Researcher: The target is an antibiotic biosynthesis monooxygenase family protein from Micrococcales.

Target sequence: MSVLEVAQLTIRDGNQSAFEADFANAHRYVQEAEGHLSSELRKSTDTDTNYVFLVEWQRLEDHIEVFAASPEFAAFQSVIGPHLAGEPSVEHYEKI

Starting minibinder: DELALILRAYEYFYENPDALPSFISRRQFDRFVRNAVEQLMRAARRGDPRRIRRVYEAFMVFLESLARNARRGAFAWLRRQ

Computed backbone of the complex, before any changes:
């Protein structure tokens, strides 16, 4: 059964436009990952600095073991990381 | 060569630990370097040039991002490579 990664991101105030541009350029590193099924970034309508990155993975291990160890993840993290105000909150969900 | 550049980057940040940007820990940096080298070597053994190119390109993006966000010195070093 596939799993949904829900990553909650808080962006440094004032960085939102730069973050969105950098994310658009780096999104491919996640999309190229083995086991990636789909993904999208959404902005909070309630809090201007808050976003959620939603990624569907074929298996939990594709995210937390394989992708997490990959050069693609290193690239992705290095591009978006400077914009983050703190550690992302990450949880994984199965379909019921 | 792709491996040589990765190892020179590792050496630079090992010798200049204060250049590493705050969004990445020393442990994460070391892990990313090790994993990139391992994946390059595996792709070379399999004769997979598309994977070699992808690993190298991803690692170069990583280094360029580190250099842009690093304390002084790392950007000048990277330009010389």
């Amino acid at each position: 059964m596939s799993v949904l990664e829900v990553a909650q991101l808080t962006i440094r105030d004032g960085n939102q436009s730069a973050f969105e541009a950098d994310f658009a350029n780096a999104h491919r590193y996640v999309q190229e990952a083995e086991g990636h099924l789909s993904s999208e970034l959404r902005k909070s309508t309630d809090t201007d600095t808050n976003y959620v990155f939603l990624v569907e993975w074929q298996r939990l291990e594709d995210h937390i073991e394989v992708f997490a160890a990959s050069p693609e993840f290193a690239a992705f993290q290095s591009v978006i990381g400077p914009h983050l105000a703190g550690e992302p909150s990450v949880e994984h969900y199965e379909k019921i | 060569d792709e491996l040589a550049l990765i190892l020179r980057a590792y050496e630079y940040f090992y010798e200049n630990p204060d250049a590493l940007p705050s969004f990445i820990s020393r442990r994460q940096f070391d892990r990313f370097v090790r994993n990139a080298v391992e994946q390059l070597m595996r792709a070379a053994r399999r004769g997979d040039p598309r994977r070699i190119r992808r690993v190298y390109e991803a690692f170069m993006v990583f280094l360029e991002s580190l250099a842009r966000n690093a304390r002084r010195g790392a950007f000048a070093w990277l330009r010389r490579q």

Modeller: Both the complexes and the binding outcomes drawn from them are computed predictions, not measurements.

Researcher: The first mutant is R54L, in the binder's third helix, where the arginine forms a salt bridge with target E72. What does leucine do?

Modeller: Predicted affinity decreases sharply, so the starting design remains the parent sequence. L54 makes no lasting contact with the target. A hydrocarbon side chain cannot pair with a glutamate, and the likely cost is the loss of positive charge beside an acidic part of the target.

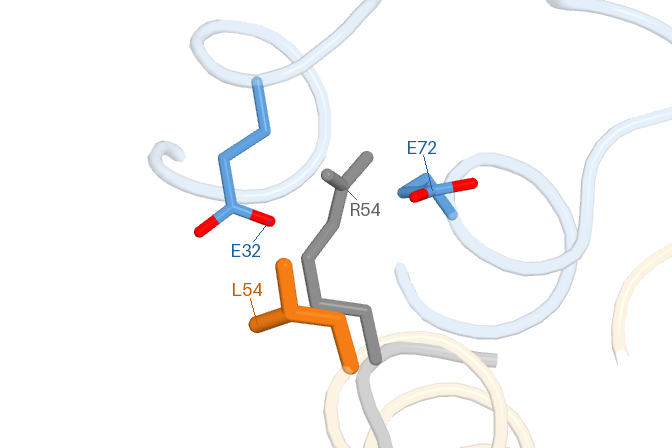
R54L near target E32 and E72, with the old side chain in gray, the new one in orange and target residues in blue. Only one of the repeated predictions is pictured each time, with dashes for its possible hydrogen bonds; the text follows the consensus of the predictions, so the two can differ.

Researcher: In the same helix, binder S65 lies against target S78 and hydrogen bonds to it. What about S65N?

Modeller: This mutant ranks better and becomes the parent sequence. N65 keeps both interactions with target S78, while binder V61 loses contact with target Y29 and binder F62 with target S78. The longer amide may offer a more comfortable hydrogen bond geometry in this setting, but the contacts do not explain the gain.

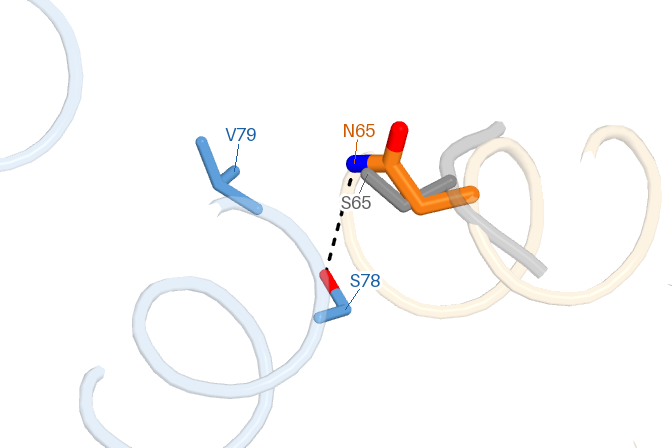
S65N beside target S78 and V79.

Researcher: Q39, in the binder's second helix, rests on target P71. How does Q39H fare?

Modeller: By the model it is more likely to bind, and the substitution is carried forward. H39 still meets target P71, adds packing against S70 and hydrogen bonds to the backbone of A69. Binder N65 also reaches target V79. Two hydrogen bonds involving backbone atoms disappear, between binder F23 and target Q77 and between binder N35 and target A69. Histidine probably suits this turn in the target because its ring offers both a flat packing face and a hydrogen bond donor.

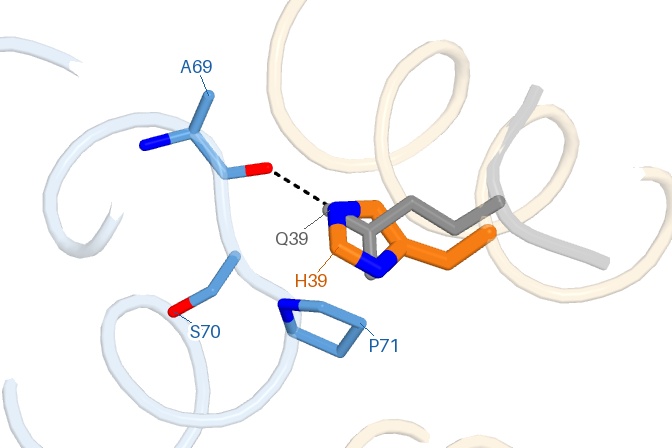
Q39H with target A69, S70 and P71.

Researcher: Next come S22H and A58W together. S22, in a binder loop, only grazes target R12, and A58, in the third helix, sits against target P71.

Modeller: The predicted effect is strongly negative, and neither is kept. H22 contacts target P82 and hydrogen bonds to the backbone of L84, while W58 spreads over target Y29, P71, E72 and A75. The two hydrogen bonds lost with Q39H return, but binder H39 leaves target S70. Added contacts need not mean a better fit: tryptophan may wedge apart helices that alanine lets lie close, although its effect cannot be separated from that of S22H.

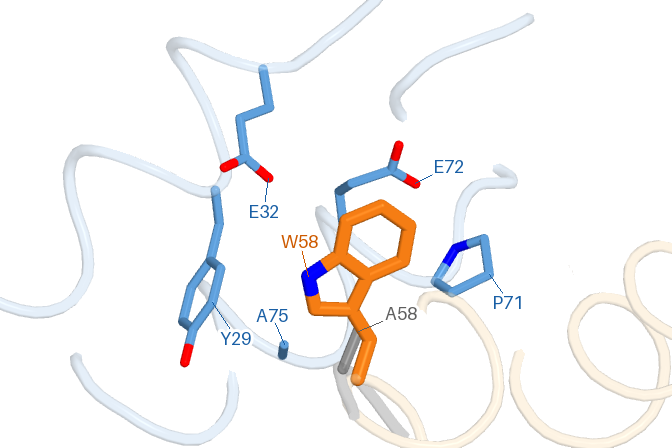
A58W among target Y29, E32, P71, E72 and A75.

Researcher: What if A58V is paired with F23Q? The alanine touches target P71, and F23, in the binder loop, covers target S78, G81 and P82.

Modeller: The pair ranks worse, leaving the parent sequence as it is. Q23 retains only target P82. V58 touches target Y29, P71 and E72, and binder V61 regains Y29. Binder R54 gains a salt bridge to target E32 but also approaches the like charge of target R28. Losing the aromatic cover over a shallow patch is a plausible cause, as is crowding by the branched valine.

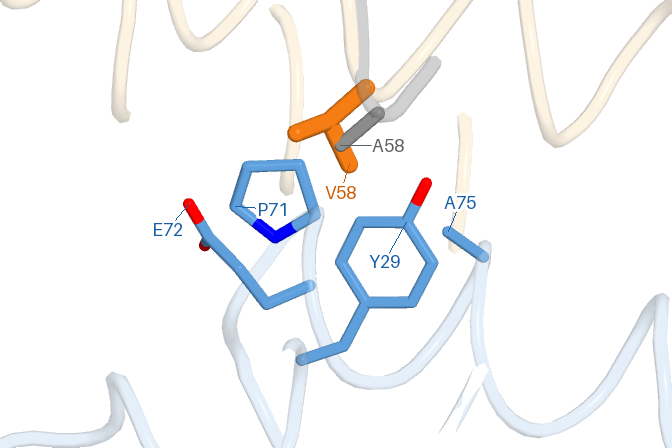
A58V with target Y29, P71, E72 and A75.

Researcher: G73, in the binder's fourth helix, has no stable contact with the target. What happens with G73P?

Modeller: The ranking is essentially unchanged, and glycine stays. The proline makes no stable contact either. It restricts the backbone far more than glycine does, but the modelled interface seems indifferent to that here.

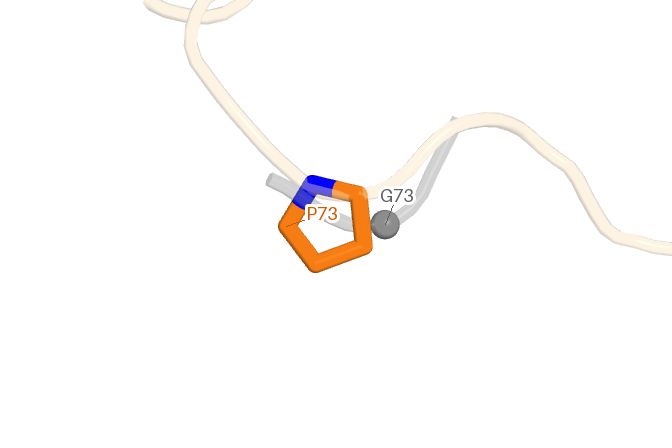
G73P, with no target residue near enough to be drawn.

Researcher: F62L and N69H both fall in the binder's third helix. F62 lies on target A74, and also on S78 in the starting design, while N69 meets target P82. What is the result?

Modeller: Predicted affinity increases, and both substitutions join the parent sequence. L62 only brushes target A74 and S78, and H69 keeps the contact with target P82. A histidine ring may sit better against proline, or the smaller leucine may let the helices settle together. Neither substitution appears alone, so the credit belongs to the pair.

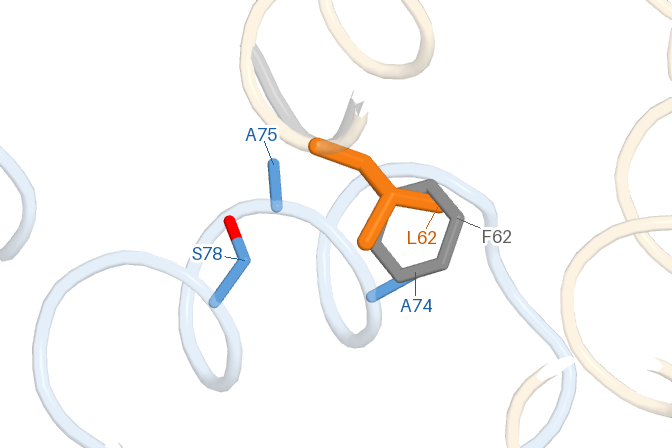
F62L near target A74, A75 and S78.

Researcher: And A58I with L62M? Binder A58 rests on target P71, and L62 has that light touch on target A74 and S78.

Modeller: The model finds this mutant less likely to bind, so it is dropped. I58 contacts target P71 and E72, and M62 packs against target A74 and S78. Binder V61 trades target A75 for Y29, which suggests that the added bulk shifts the helix. Every enlargement of A58 so far accompanies a loss, though always alongside another substitution.

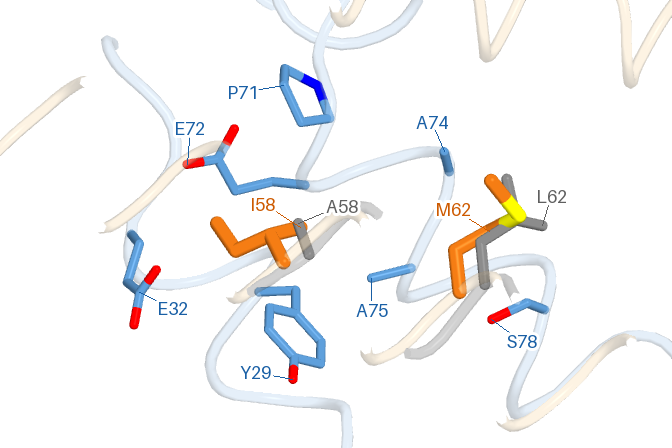
A58I and L62M with target Y29, E32, P71, E72, A74, A75 and S78.

Researcher: H39Q restores the original glutamine. The histidine touches target S70 and P71 and bonds to the backbone of A69. How does the reversal compare?

Modeller: It ranks worse, and H39 is retained. Q39 reaches only target P71. Binder N35 recovers its hydrogen bond to the backbone of target A69, apparently without making up the difference. Single substitutions in both directions now support histidine at this position.

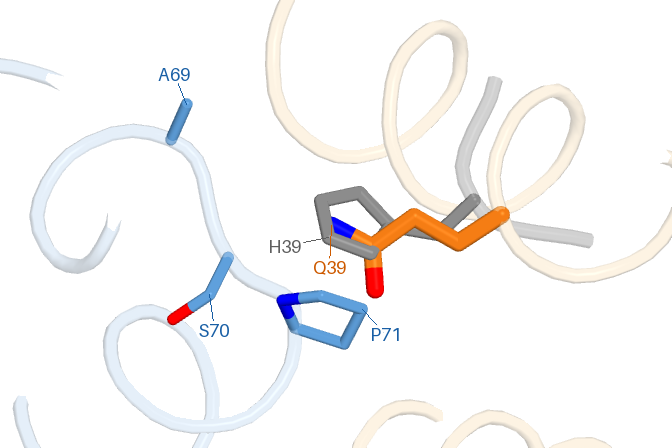
H39Q beside target A69, S70 and P71.

Researcher: Neither D18, in a binder loop, nor E38, in the second helix, holds a steady contact with the target. What do D18E and E38R do together?

Modeller: The predicted effect is neutral, and the parent sequence stands. E18 stays out of the interface, while R38 hydrogen bonds to the backbone of target A69. Such a bond may gain little because it competes with water and ties down a long, flexible side chain.

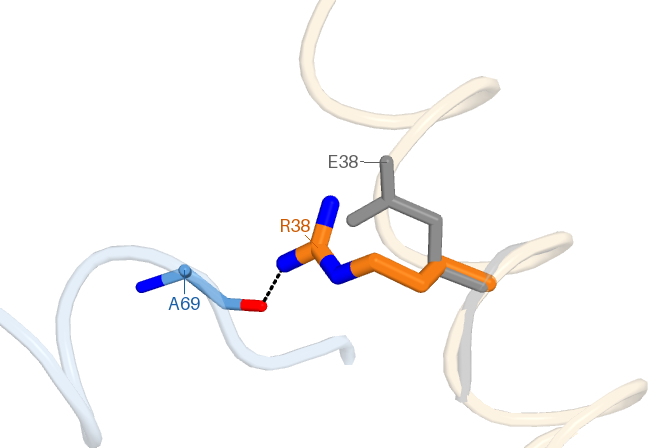
E38R with target A69.

Researcher: Now F23A with V55A. Binder F23 covers target S78, G81 and P82, and V55, in the third helix, leans on target P71.

Modeller: This mutant is far less likely to bind, by the model, and is discarded. The binder can no longer be placed reliably on the target, so there are no new contacts to describe. Trimming hydrophobic side chains at both ends of the site probably removes too much support, but the share of each is unknown.

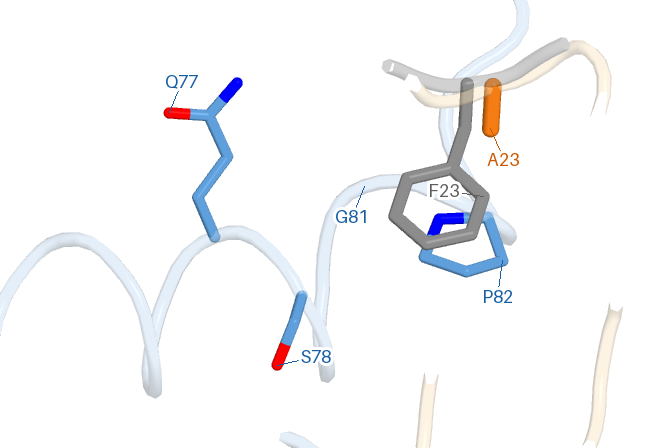
F23A with target Q77, S78, G81 and P82.

Researcher: In the current parent sequence, R54 only skims target E72. What about R54K?

Modeller: Predicted affinity holds about level, and arginine stays. K54 lightly touches target E32 and E72. Set beside the earlier leucine, this suggests that a positive charge near these glutamates matters more than a particular salt bridge geometry.

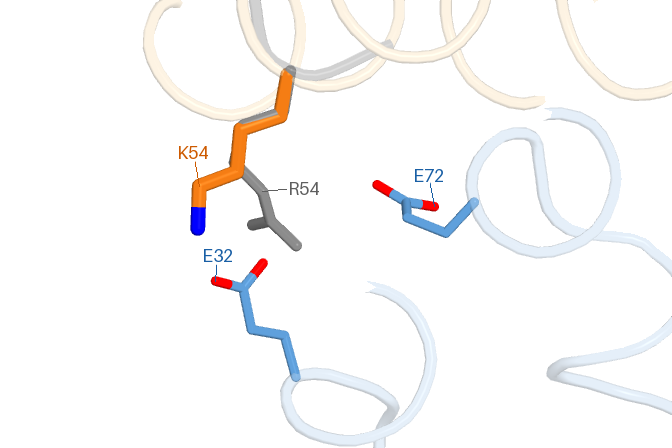
R54K near target E32 and E72.

Researcher: Y56 is in the binder's third helix but makes no consistent target contact. How does Y56F rank?

Modeller: About the same as the parent sequence, which keeps its tyrosine. F56 does not engage the target either, so the hydroxyl appears to matter little to the interface.

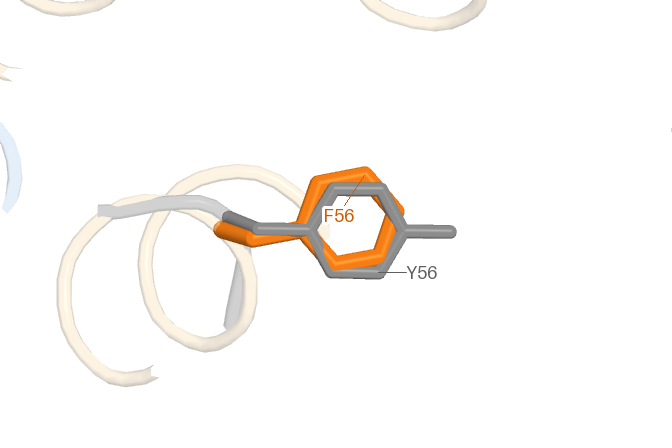
Y56F, with no target residue within drawing range.

Researcher: F32Y adds a hydroxyl in the second helix, where binder F32 nestles against target F73, A74 and Q77. What follows?

Modeller: It is about as likely to bind, by the model, and is not adopted. Y32 keeps target F73 and A74 but loses Q77. The shared six-membered ring probably supplies most of the useful packing.

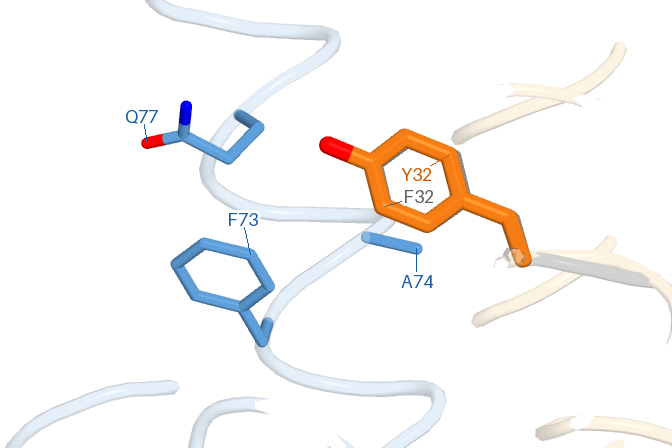
F32Y against target F73, A74 and Q77.

Researcher: And F32T, replacing that same ring on target F73, A74 and Q77?

Modeller: The predicted effect is negative, so phenylalanine remains. T32 touches only target A74. Threonine seems too short to reach target F73, which leaves that aromatic side chain without its partner.

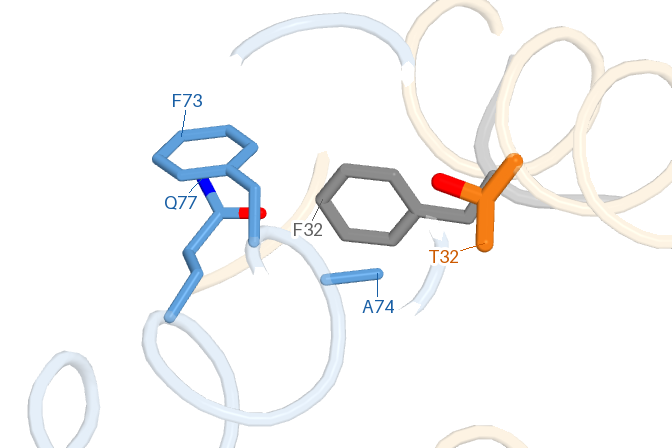
F32T with target F73, A74 and Q77.

Researcher: The next mutant combines N35S and N65D. Binder N35, in the second helix, touches target A69. Binder N65 hydrogen bonds to target S78 and lies against S78 and V79.

Modeller: It ranks far worse, and both asparagines stay. S35 hydrogen bonds to the backbone of target A69, while binder H39 loses its own bond there and its contact with target S70. D65 keeps the asparagine's contacts and adds a hydrogen bond to the backbone of target V79. The serine may displace H39, or partly burying a charged aspartate may cost more than its bonds return. The pair cannot distinguish these explanations.

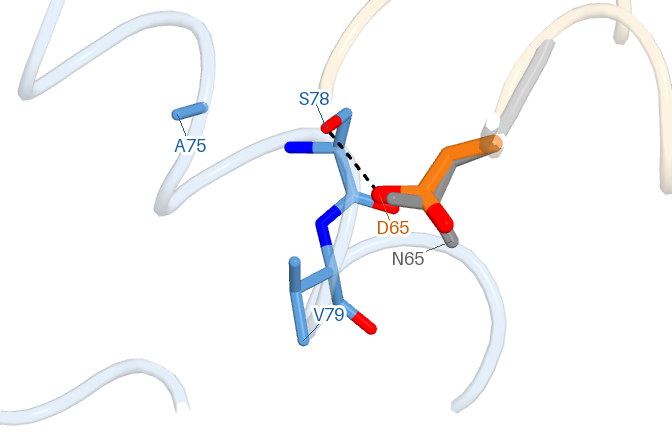
N65D near target A75, S78 and V79.

Researcher: D48 sits in a binder loop without a persistent target contact. What does D48N change?

Modeller: Predicted affinity hardly moves, and the parent sequence is kept. N48 likewise stays clear of the target, so this negative charge seems unimportant to the interface.

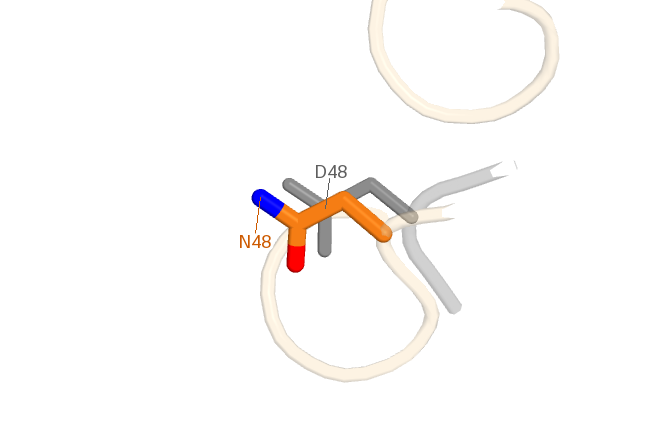
D48N, with no target residue close enough to show.

Researcher: Back at binder F32, which lies on target F73, A74 and Q77, what about F32W?

Modeller: Predicted affinity decreases, and the substitution is left out. W32 contacts target A74, Q77 and S78 and hydrogen bonds to Q77, but it loses target F73. Binder N65 also loses its hydrogen bond to target S78. The larger ring probably sits differently and disturbs that neighbor. Both replacements at position 32 that give up target F73 rank worse, whereas tyrosine keeps it and holds level.

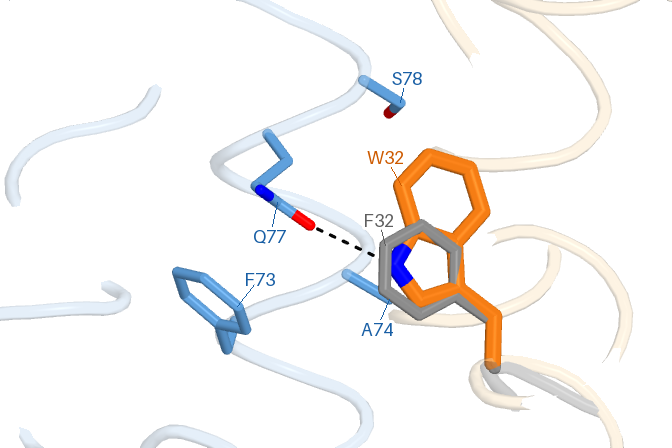
F32W among target F73, A74, Q77 and S78.

Researcher: N65S brings back the starting serine, in place of an asparagine that bonds to target S78 and touches S78 and V79. How does it fare?

Modeller: The two rank about equally, and N65 stays. S65 lies against target S78 and hydrogen bonds to its backbone, without reaching V79. Asparagine's earlier advantage may therefore depend on its surroundings, since binder positions 39, 62 and 69 have changed in between.

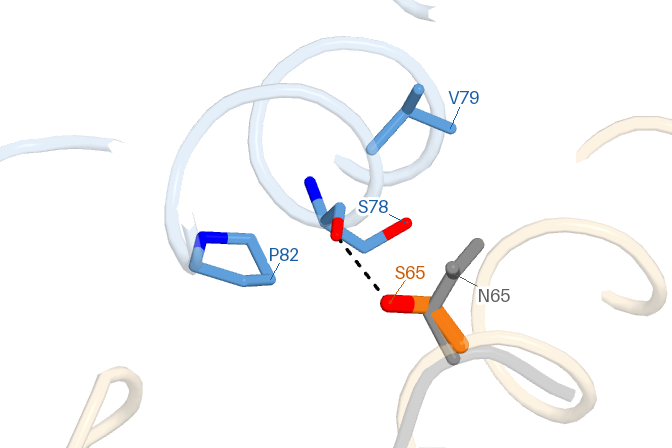
N65S with target S78, V79 and P82.

Researcher: Which design is best overall?

Modeller: The one carrying Q39H, F62L, S65N and N69H. It ranks far better than the starting design, and its interface is predicted with confidence.

Final sequence: DELALILRAYEYFYENPDALPSFISRRQFDRFVRNAVEHLMRAARRGDPRRIRRVYEAFMVLLENLARHARRGAFAWLRRQ

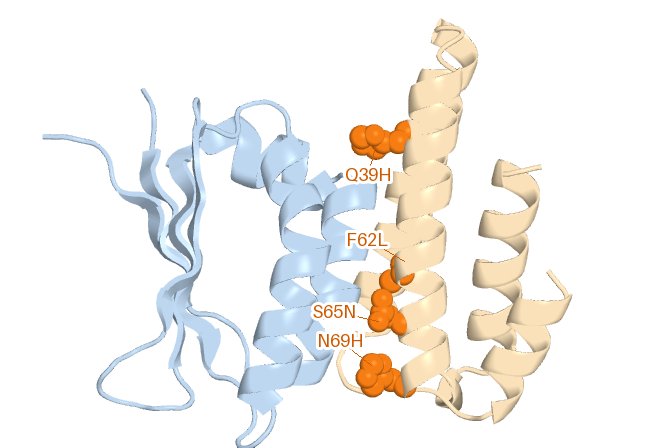
The whole final complex, with the target in pale blue, the binder in pale orange and side chains that differ from the start as orange spheres.

Researcher: So what does this target want from a binder?

Modeller: The predictions favor a close fit along the mostly helical stretch from target A68 to P82. At one end, they favor histidine at binder position 39, bonding to the backbone of target A69 and packing against S70 and P71, with binder N35 alongside. Compact hydrophobic residues fill the middle, with binder V55 and A58 on target P71 and binder V61 on target A75. Binder R51 pairs with target E72, and position 54 does well with either arginine or lysine.

Further along, they favor phenylalanine or tyrosine at binder position 32, against target F73 and A74, and a neutral hydrogen bonding residue, asparagine or serine, at 65, facing target S78. Binder F23 and H69 place rings against target P82, with H69 supported only in combination with L62.

The predictions argue against leucine at binder position 54, glutamine at 39, and threonine or tryptophan at 32. With less certainty, because the evidence comes from pairs, they disfavor enlarging A58, stripping the packing of F23 and V55, and combining S35 with D65. Substitutions away from the interface make little predicted difference, and extra contacts tend not to help when they displace those already in place.